User: What surface does this nanobody cover on its target, a DUF4440 domain-containing protein from Valvatida?

Target: MEGAKAAIEAKKAEWKRHFEENNLKAIGEIYAVDCKLLPHGKPTVHGRHDIPDGLKELRMKGTTSLSWETDELGPMTGNGDVIFELGNYKFLKSDGSSVTEGKHVVIWKKASNGYEMYIDIFNENK

Starting nanobody: QVKLEESGGGSVQTGGSLRLTCAASGRTDFIGAMGWFRQAPGKEREFVSGISYYFDRTGYADSVKGRFTISRDNAKNTVDLQMNSLKPEDTAIYYCAAREIARRNFGPEDFDYWGQGTQVTVSS

Predicted structure:
């Protein structure tokens, strides 16, 4: 778990950094080639190359940063090829106030450079 | 597989102390939490204390808070339970448990692996 934890935290830090820099294309590289992104209220986004388009509406609504709080993290397979993450998020404006907040599940798949996001679903609390 | 072995049980007078150790072996790479449970005669198994590896959190049952301290040694793959100010009500078989899912908040449920138990007896 220590090695998988470190790899996943590194990818989450990259995700946050790229989003704050408005580099949505680079965020796509964190996802598996055959990933699925399930945004609140939108159709499923299929594949790494479409991740930027799936996320750009957040930028248009004034979101410039985010925060996460993980509630659960663990393997779904005995060898750790698949790791699930359950947690909460806030999409934030530049002044630190919340645009929206919700909960998310990420299914991580083991890859050559650590882990990649295979399924990423997020859903507003309202 | 994860295998858990408890040690350090025994008999002690009221007010005394004991230190339990749980050693984990086998496939320990994905242990997310370890904990201690106990079962007194005629009672259900109850949570005593736990430690989350991912979140660096510890938890205690109200009945032992302030008297028991859980700690871990990653190099040895061990978790210890220091039990101070022991009471006759602490008499039970103490079980080590482990799970793969790390959780921020502990509950007494859903541990995957269990030790064989070690007897703790506190006399008046």
């Amino acid at each position: 778990m220590e090695g998988a934890k470190a790899a996943i935290e590194a990818k989450k830090a990259e995700w946050k950094r790229h989003f704050e820099e408005n580099n949505l294309k680079a965020i796509g590289e964190i996802y598996a080639v055959d990933c699925k992104l399930l945004p609140h209220g939108k159709p499923t986004v299929h594949g790494r190359h479409d991740i930027p388009d799936g996320l750009k509406e957040l930028r248009m609504k004034g979101t410039t940063s985010l925060s996460w709080e993980t509630d659960e993290l663990g393997p779904m397979t005995g060898n750790g090829d698949v790791i699930f993450e359950l947690g909460n998020y806030k999409f934030l404006k530049s002044d630190g106030s919340s645009v929206t907040e919700g909960k998310h599940v990420v299914i991580w798949k083991k890859a050559s450079n650590g882990y990649e996001m295979y399924i990423d679903i997020f859903n507003e609390n309202k | 597989q994860v295998k858990l072995e408890e040690s350090g049980g025994g008999s002690v007078q009221t007010g005394g102390s004991l230190r339990l150790t749980c050693a984990a072996s086998g496939r320990t790479d994905f242990i997310g939490a370890m904990g201690w449970f106990r079962q007194a005669p005629g009672k259900e198994r109850e949570f005593v204390s736990g430690i989350s590896y991912y979140f660096d959190r510890t938890g205690y049952a109200d009945s032992v808070k302030g008297r028991f301290t859980i700690s871990r040694d990653n190099a040895k793959n061990t978790v210890d339970l220091q039990m101070n100010s022991l009471k006759p009500e602490d008499t039970a078989i103490y079980y080590c448990a482990a799970r793969e899912i790390a959780r921020r908040n502990f509950g007494p449920e859903d541990f995957d692996y269990w030790g064989q138990g070690t007897q703790v007896t506190v006399s008046s």

Advisor: It covers the target's N-terminal helix, the strand from Glu69 to Pro75, the loop from Gly78 to Gly80, and nearby Phe84. The binder's CDR3 runs along the strand, while CDR1 and CDR2 reach the helix. Numbering is sequential along each chain, not an antibody scheme. All structures and outcomes here are model predictions, and experiments might disagree.

User: Each step changes the binder and is compared with the baseline, the best design up to then. What do the replacements Asp29Tyr and Arg103Leu do?

Advisor: Predicted affinity decreases sharply. In the baseline, CDR1's Asp29 shares a backbone hydrogen bond with target Met1, and CDR3's Arg103 forms a salt bridge with target Glu72. Leucine cannot pair with that acid, a plausible cost, but the variant has no reliably modelled position and either replacement could be responsible.

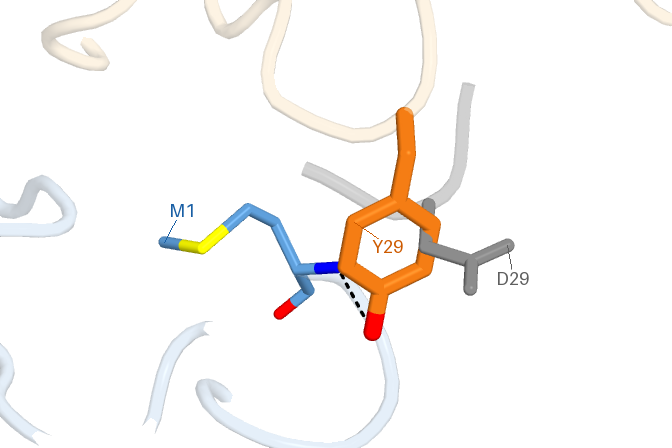
Asp29Tyr near target Met1, with the old side chain gray, the new one orange and target residues blue. Dashes in these pictures mark polar contacts in a single prediction; the description keeps to bonds found in a majority of the models.

User: And Arg27Thr?

Advisor: It is predicted to be harmless, though no improvement, so the baseline stays. Arg27 in CDR1 rests against target Gly78 and hydrogen-bonds to its backbone. The shorter threonine makes no lasting contact, suggesting that this interaction contributes little.

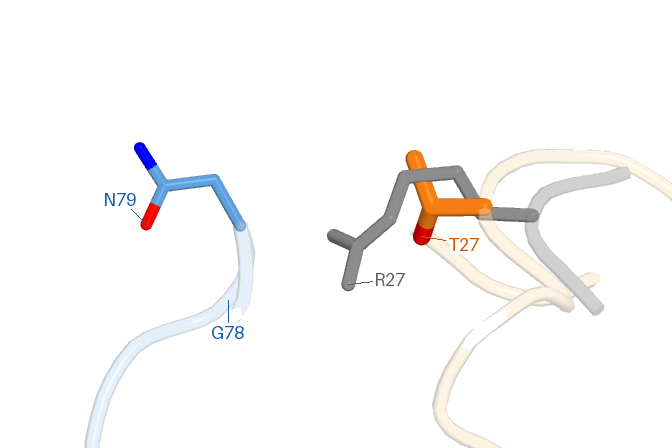
Arg27Thr beside target Gly78 and Asn79.

User: What about Tyr54Glu with Arg104Asn?

Advisor: The pair is predicted to be very harmful. CDR2's Tyr54 lies against target Lys5, Thr70 and Leu73 and hydrogen-bonds with Lys5 and Glu9. CDR3's Arg104 forms salt bridges with target Glu69 and Asp71 and bonds to the strand's backbone. The new complex is too uncertain to inspect, but adding an acid and removing a positive charge probably suit this acidic surface poorly.

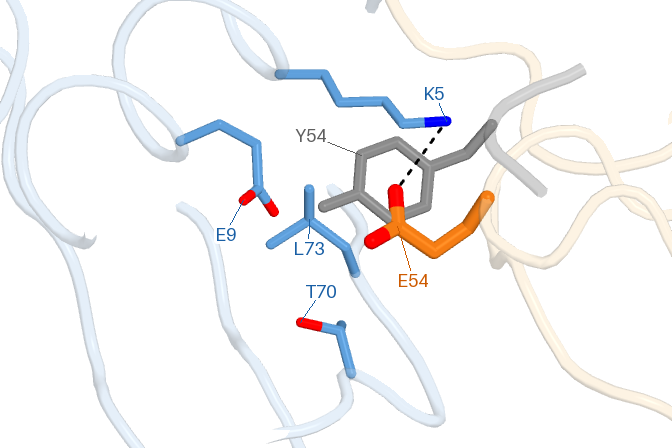
Tyr54Glu among target Lys5, Glu9, Thr70 and Leu73.

User: How do Arg27Tyr, Ala102Leu and Arg103Gln fare together?

Advisor: There is a large decrease in predicted affinity, and no dependable binding arrangement emerges. CDR3's Ala102 pairs its backbone with that of target Leu73, where leucine may be too bulky. Glutamine lacks Arg103's charge for target Glu72, and tyrosine may not reproduce Arg27's bond to target Gly78. These effects cannot be separated.

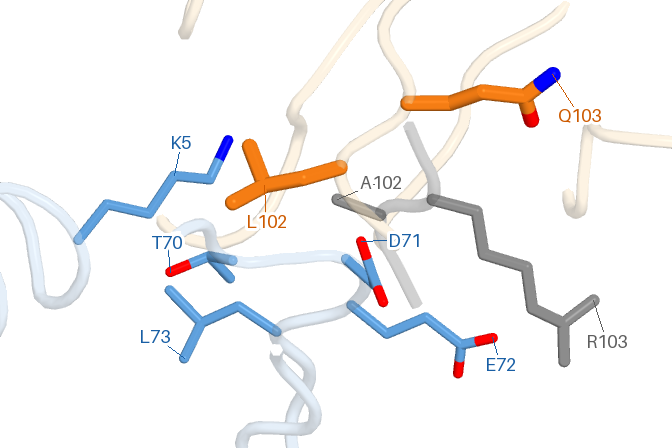
Ala102Leu and Arg103Gln near target Lys5 and the stretch from Thr70 to Leu73.

User: Suppose Tyr53Asn accompanies Arg104Asn?

Advisor: That is predicted to be harmful, and the binder's placement becomes uncertain. Tyr53 in CDR2 only grazes target Glu2 and Lys5, whereas Arg104 engages the acidic strand. Losing the arginine is the likelier cause, although the tyrosine could also support its own loop.

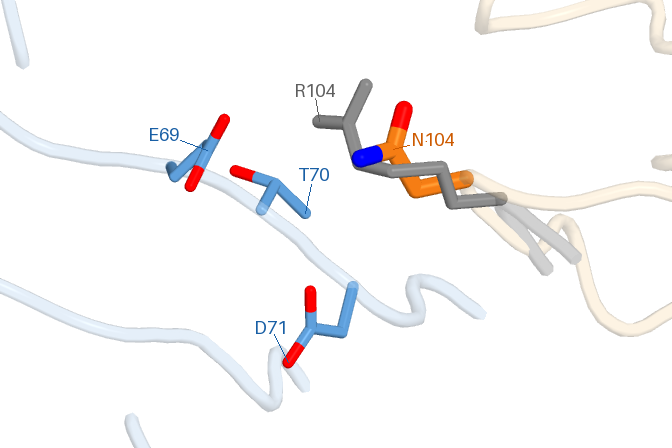
Arg104Asn by target Glu69, Thr70 and Asp71.

User: What happens with Gly32Ala and Pro108Ile?

Advisor: Predicted affinity increases, and both enter the baseline. Gly32 in CDR1 has no regular contact, but alanine's methyl group meets target Met1. CDR3 position 108 stays off the target with either residue. Elsewhere, binder Asp56 gains a salt bridge with target Lys5 and Ala102 settles against target Leu73, while Arg104 loses its packing against target Glu69 and its backbone bond to Asp71. The loops may be seated better, through either replacement.

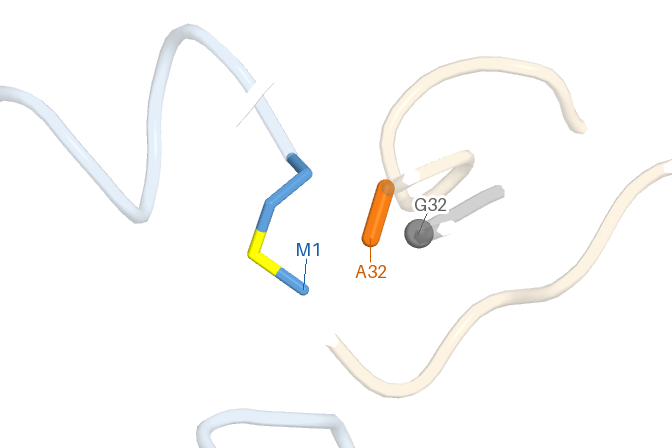
Gly32Ala next to target Met1.

User: Where do Ile31Val and Glu100Trp lead?

Advisor: To a steep decrease in predicted affinity, with no trustworthy model of the complex. CDR1's Ile31 just brushes target Met1, and CDR3's Glu100 leans on target Pro75. Tryptophan might crowd that spot, though trimming the isoleucine could also disturb CDR1.

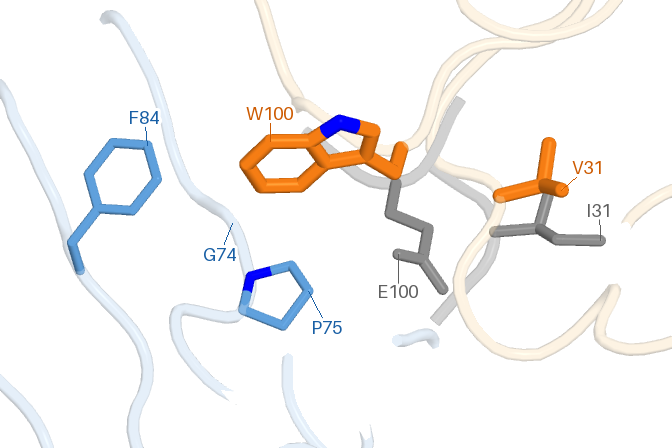
Glu100Trp and Ile31Val near target Gly74, Pro75 and Phe84.

User: And Asp29Glu with Glu100Lys?

Advisor: This combination is predicted to be harmful. The longer Glu29 loses the backbone bond to target Met1 and only skims it, and binder Arg27 no longer rests on target Gly78. Lys100 keeps the contact with target Pro75, so the contacts point toward a displaced CDR1, without proving it.

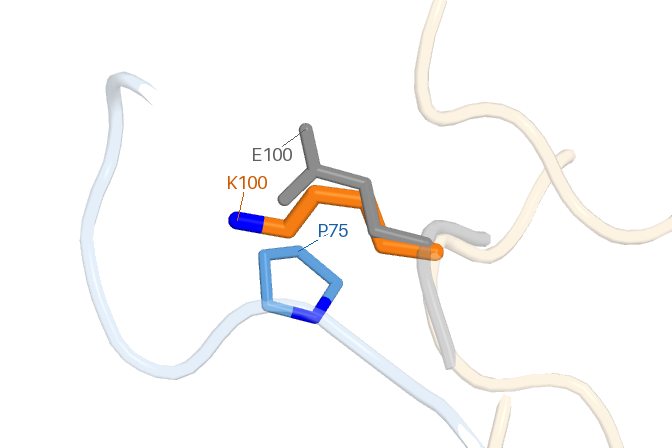
Glu100Lys beside target Pro75.

User: What does Arg99Thr do alone?

Advisor: It is predicted to be helpful and joins the baseline. Neither residue at this CDR3 position contacts the target consistently. Target Met1 gains binder Tyr54 as a neighbor and loses Phe30. The contacts do not explain the gain, though a smaller, uncharged residue might let the loops settle differently.

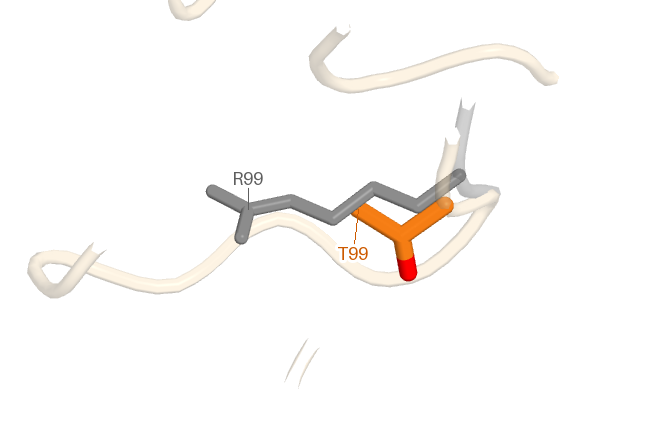
Arg99Thr, with no target residue close enough to be drawn.

User: How about Asp29Tyr paired with Ala102Leu?

Advisor: Predicted affinity decreases greatly, and the model cannot place the binder with confidence. Asp29 and Ala102 make backbone bonds to target Met1 and Leu73, respectively, and Ala102 also nestles against Leu73. Larger side chains may obstruct such close approaches, but neither replacement appears alone.

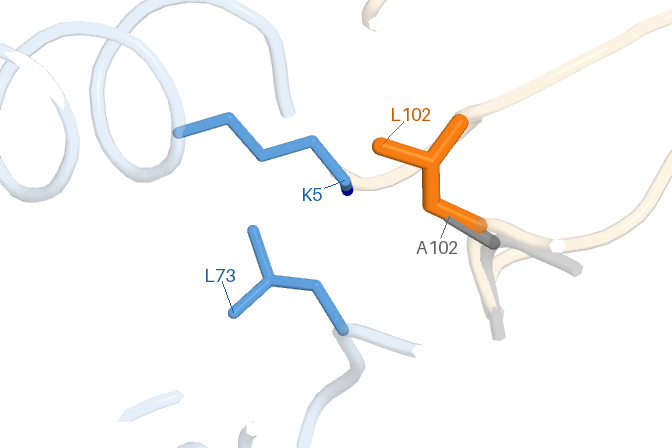
Ala102Leu near target Lys5 and Leu73.

User: What follows from Phe30Leu and Phe55Tyr?

Advisor: A decrease in predicted affinity. CDR1's Phe30 spans target Pro75, Asn79 and Gly80, while leucine reaches only Pro75. In CDR2, Tyr55 trades phenylalanine's packing against target Thr70 for a hydrogen bond to its backbone. Binder Arg27 also stops resting on target Gly78, and Tyr54 on Met1. The new bond apparently fails to offset the lost packing.

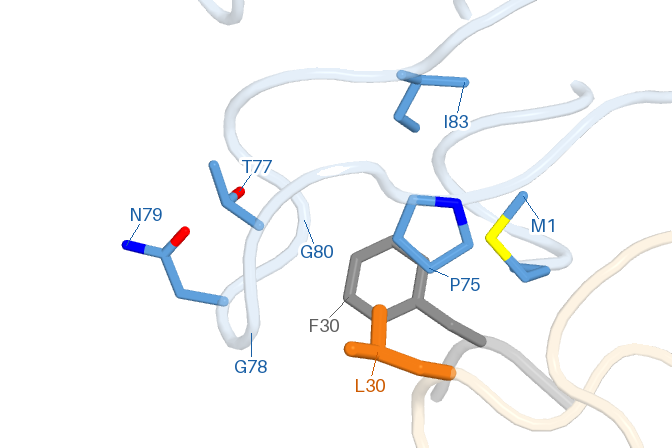
Phe30Leu among target residues including Met1, Pro75, Asn79 and Gly80.

User: And Ile31Thr with Tyr54Arg?

Advisor: Together they are predicted to be severely harmful, leaving the binding position unresolved. Tyr54 lies among target Met1, Lys5, Thr70 and Leu73 and hydrogen-bonds to Glu9. Both charged replacements there, glutamate and arginine, accompany large losses, so an uncharged ring may fit best. Still, threonine's polarity at position 31, at the fringe of target Met1, could contribute.

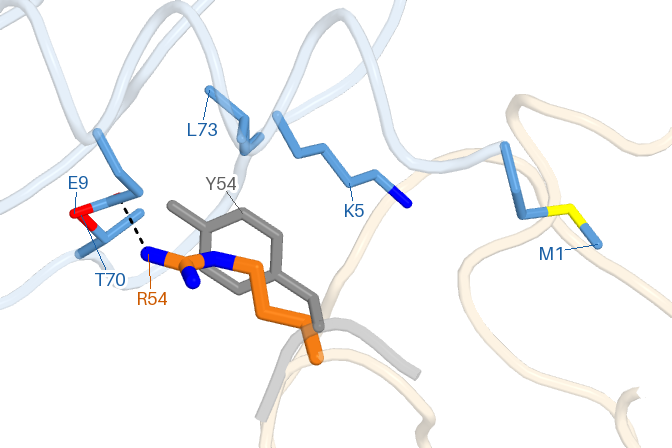
Tyr54Arg surrounded by target Met1, Lys5, Glu9, Thr70 and Leu73.

User: What comes of Ser52Asn, Glu100Lys and Asn105Thr?

Advisor: Predicted affinity increases, so all three are carried forward. Positions 52 in CDR2 and 105 in CDR3 have no persistent target contact before or after. Lys100 lies against target Pro75 as glutamate does, and binder Phe30 takes over from Ala32 against target Met1. Positive charge may suit the acidic target, but Glu100Lys also features in the loss with Asp29Glu, so it cannot take the credit alone.

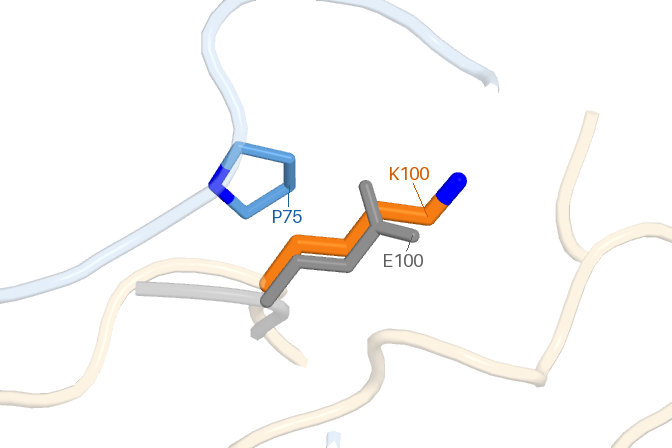
Glu100Lys alongside target Pro75.

User: What about Asp29Leu, Ala102Thr and Arg104Asn?

Advisor: The trio is predicted to be highly harmful and yields no credible bound structure. Asp29 and Ala102 supply backbone bonds to target Met1 and Leu73, which branched side chains might disturb. Arg104 pairs with target Glu69 and bonds to the Thr70 backbone, and asparagine has neither its reach nor its charge. Any of these could matter.

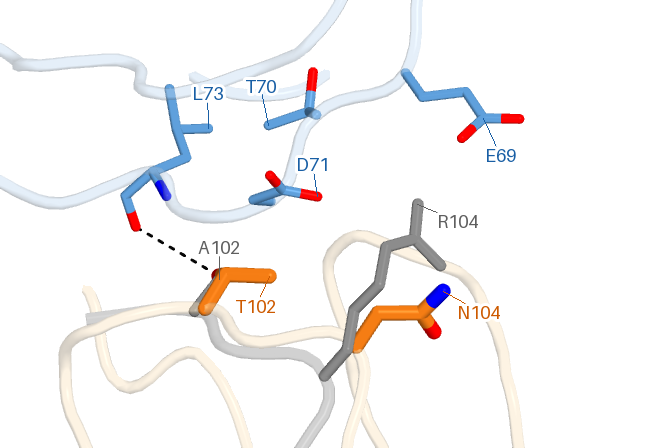
Ala102Thr and Arg104Asn along target Glu69, Thr70, Asp71 and Leu73.

User: And Asp56Pro?

Advisor: Predicted affinity decreases. CDR2's Asp56 forms a salt bridge with target Lys5, whereas proline makes no stable contact, and binder Tyr54 loses its packing against target Met1. The missing charge is a likely cause, though proline may also bend the loop.

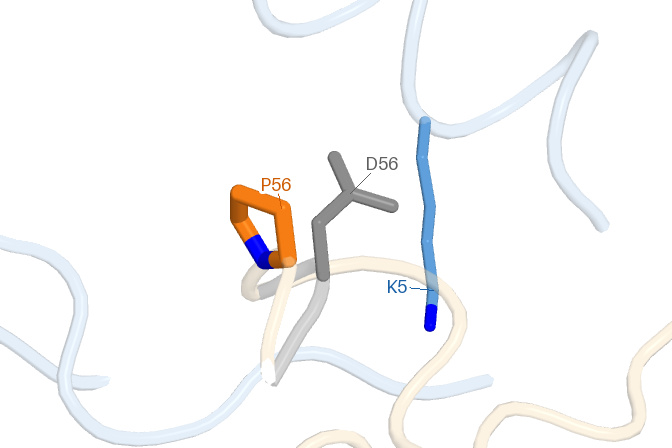
Asp56Pro near target Lys5.

User: Which design is best overall?

Advisor: The one carrying Gly32Ala, Ser52Asn, Arg99Thr, Glu100Lys, Asn105Thr and Pro108Ile. Its predicted affinity is far above the starting design's, and its interface is confidently modelled.

Final nanobody: QVKLEESGGGSVQTGGSLRLTCAASGRTDFIAAMGWFRQAPGKEREFVSGINYYFDRTGYADSVKGRFTISRDNAKNTVDLQMNSLKPEDTAIYYCAATKIARRTFGIEDFDYWGQGTQVTVSS

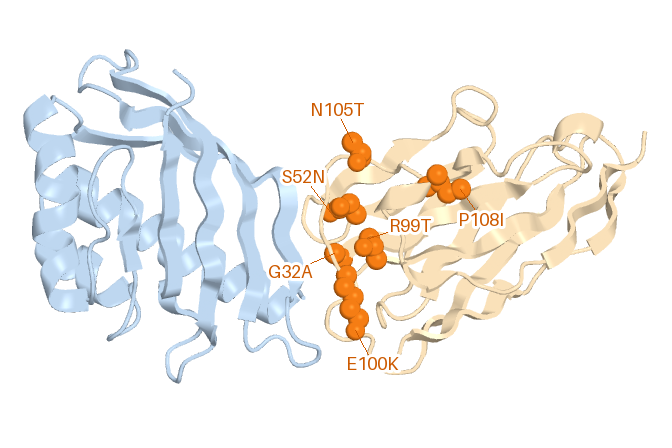
The whole final complex, with the target pale blue, the binder pale orange and side chains that differ from the start as orange spheres.

User: So what does this target want from a binder?

Advisor: The predictions favor matched charges: binder Arg103 and Arg104 opposite target Glu72 and Glu69, and binder Asp56 opposite target Lys5. The final model also pairs binder framework Arg72 with target Glu2. They favor aromatic rings at binder Phe30, over target Pro75 and the adjoining loop, at Tyr54, between helix and strand, and at Phe55, against target Thr70. Nonpolar binder Ile101 covers target Phe84, though no step tests it. Compact Asp29 and Ala102 preserve backbone bonds to target Met1 and Leu73.

On the binder, the predictions argue against bulk at 29 or 102, tryptophan at 100, charge at 54, neutral residues at 103 or 104, and proline at 56. Most of that evidence comes from combined replacements, so individual assignments remain tentative. Arg27 appears dispensable, and the predicted gains come from steps that retain the main contact residues while adjusting their neighbors.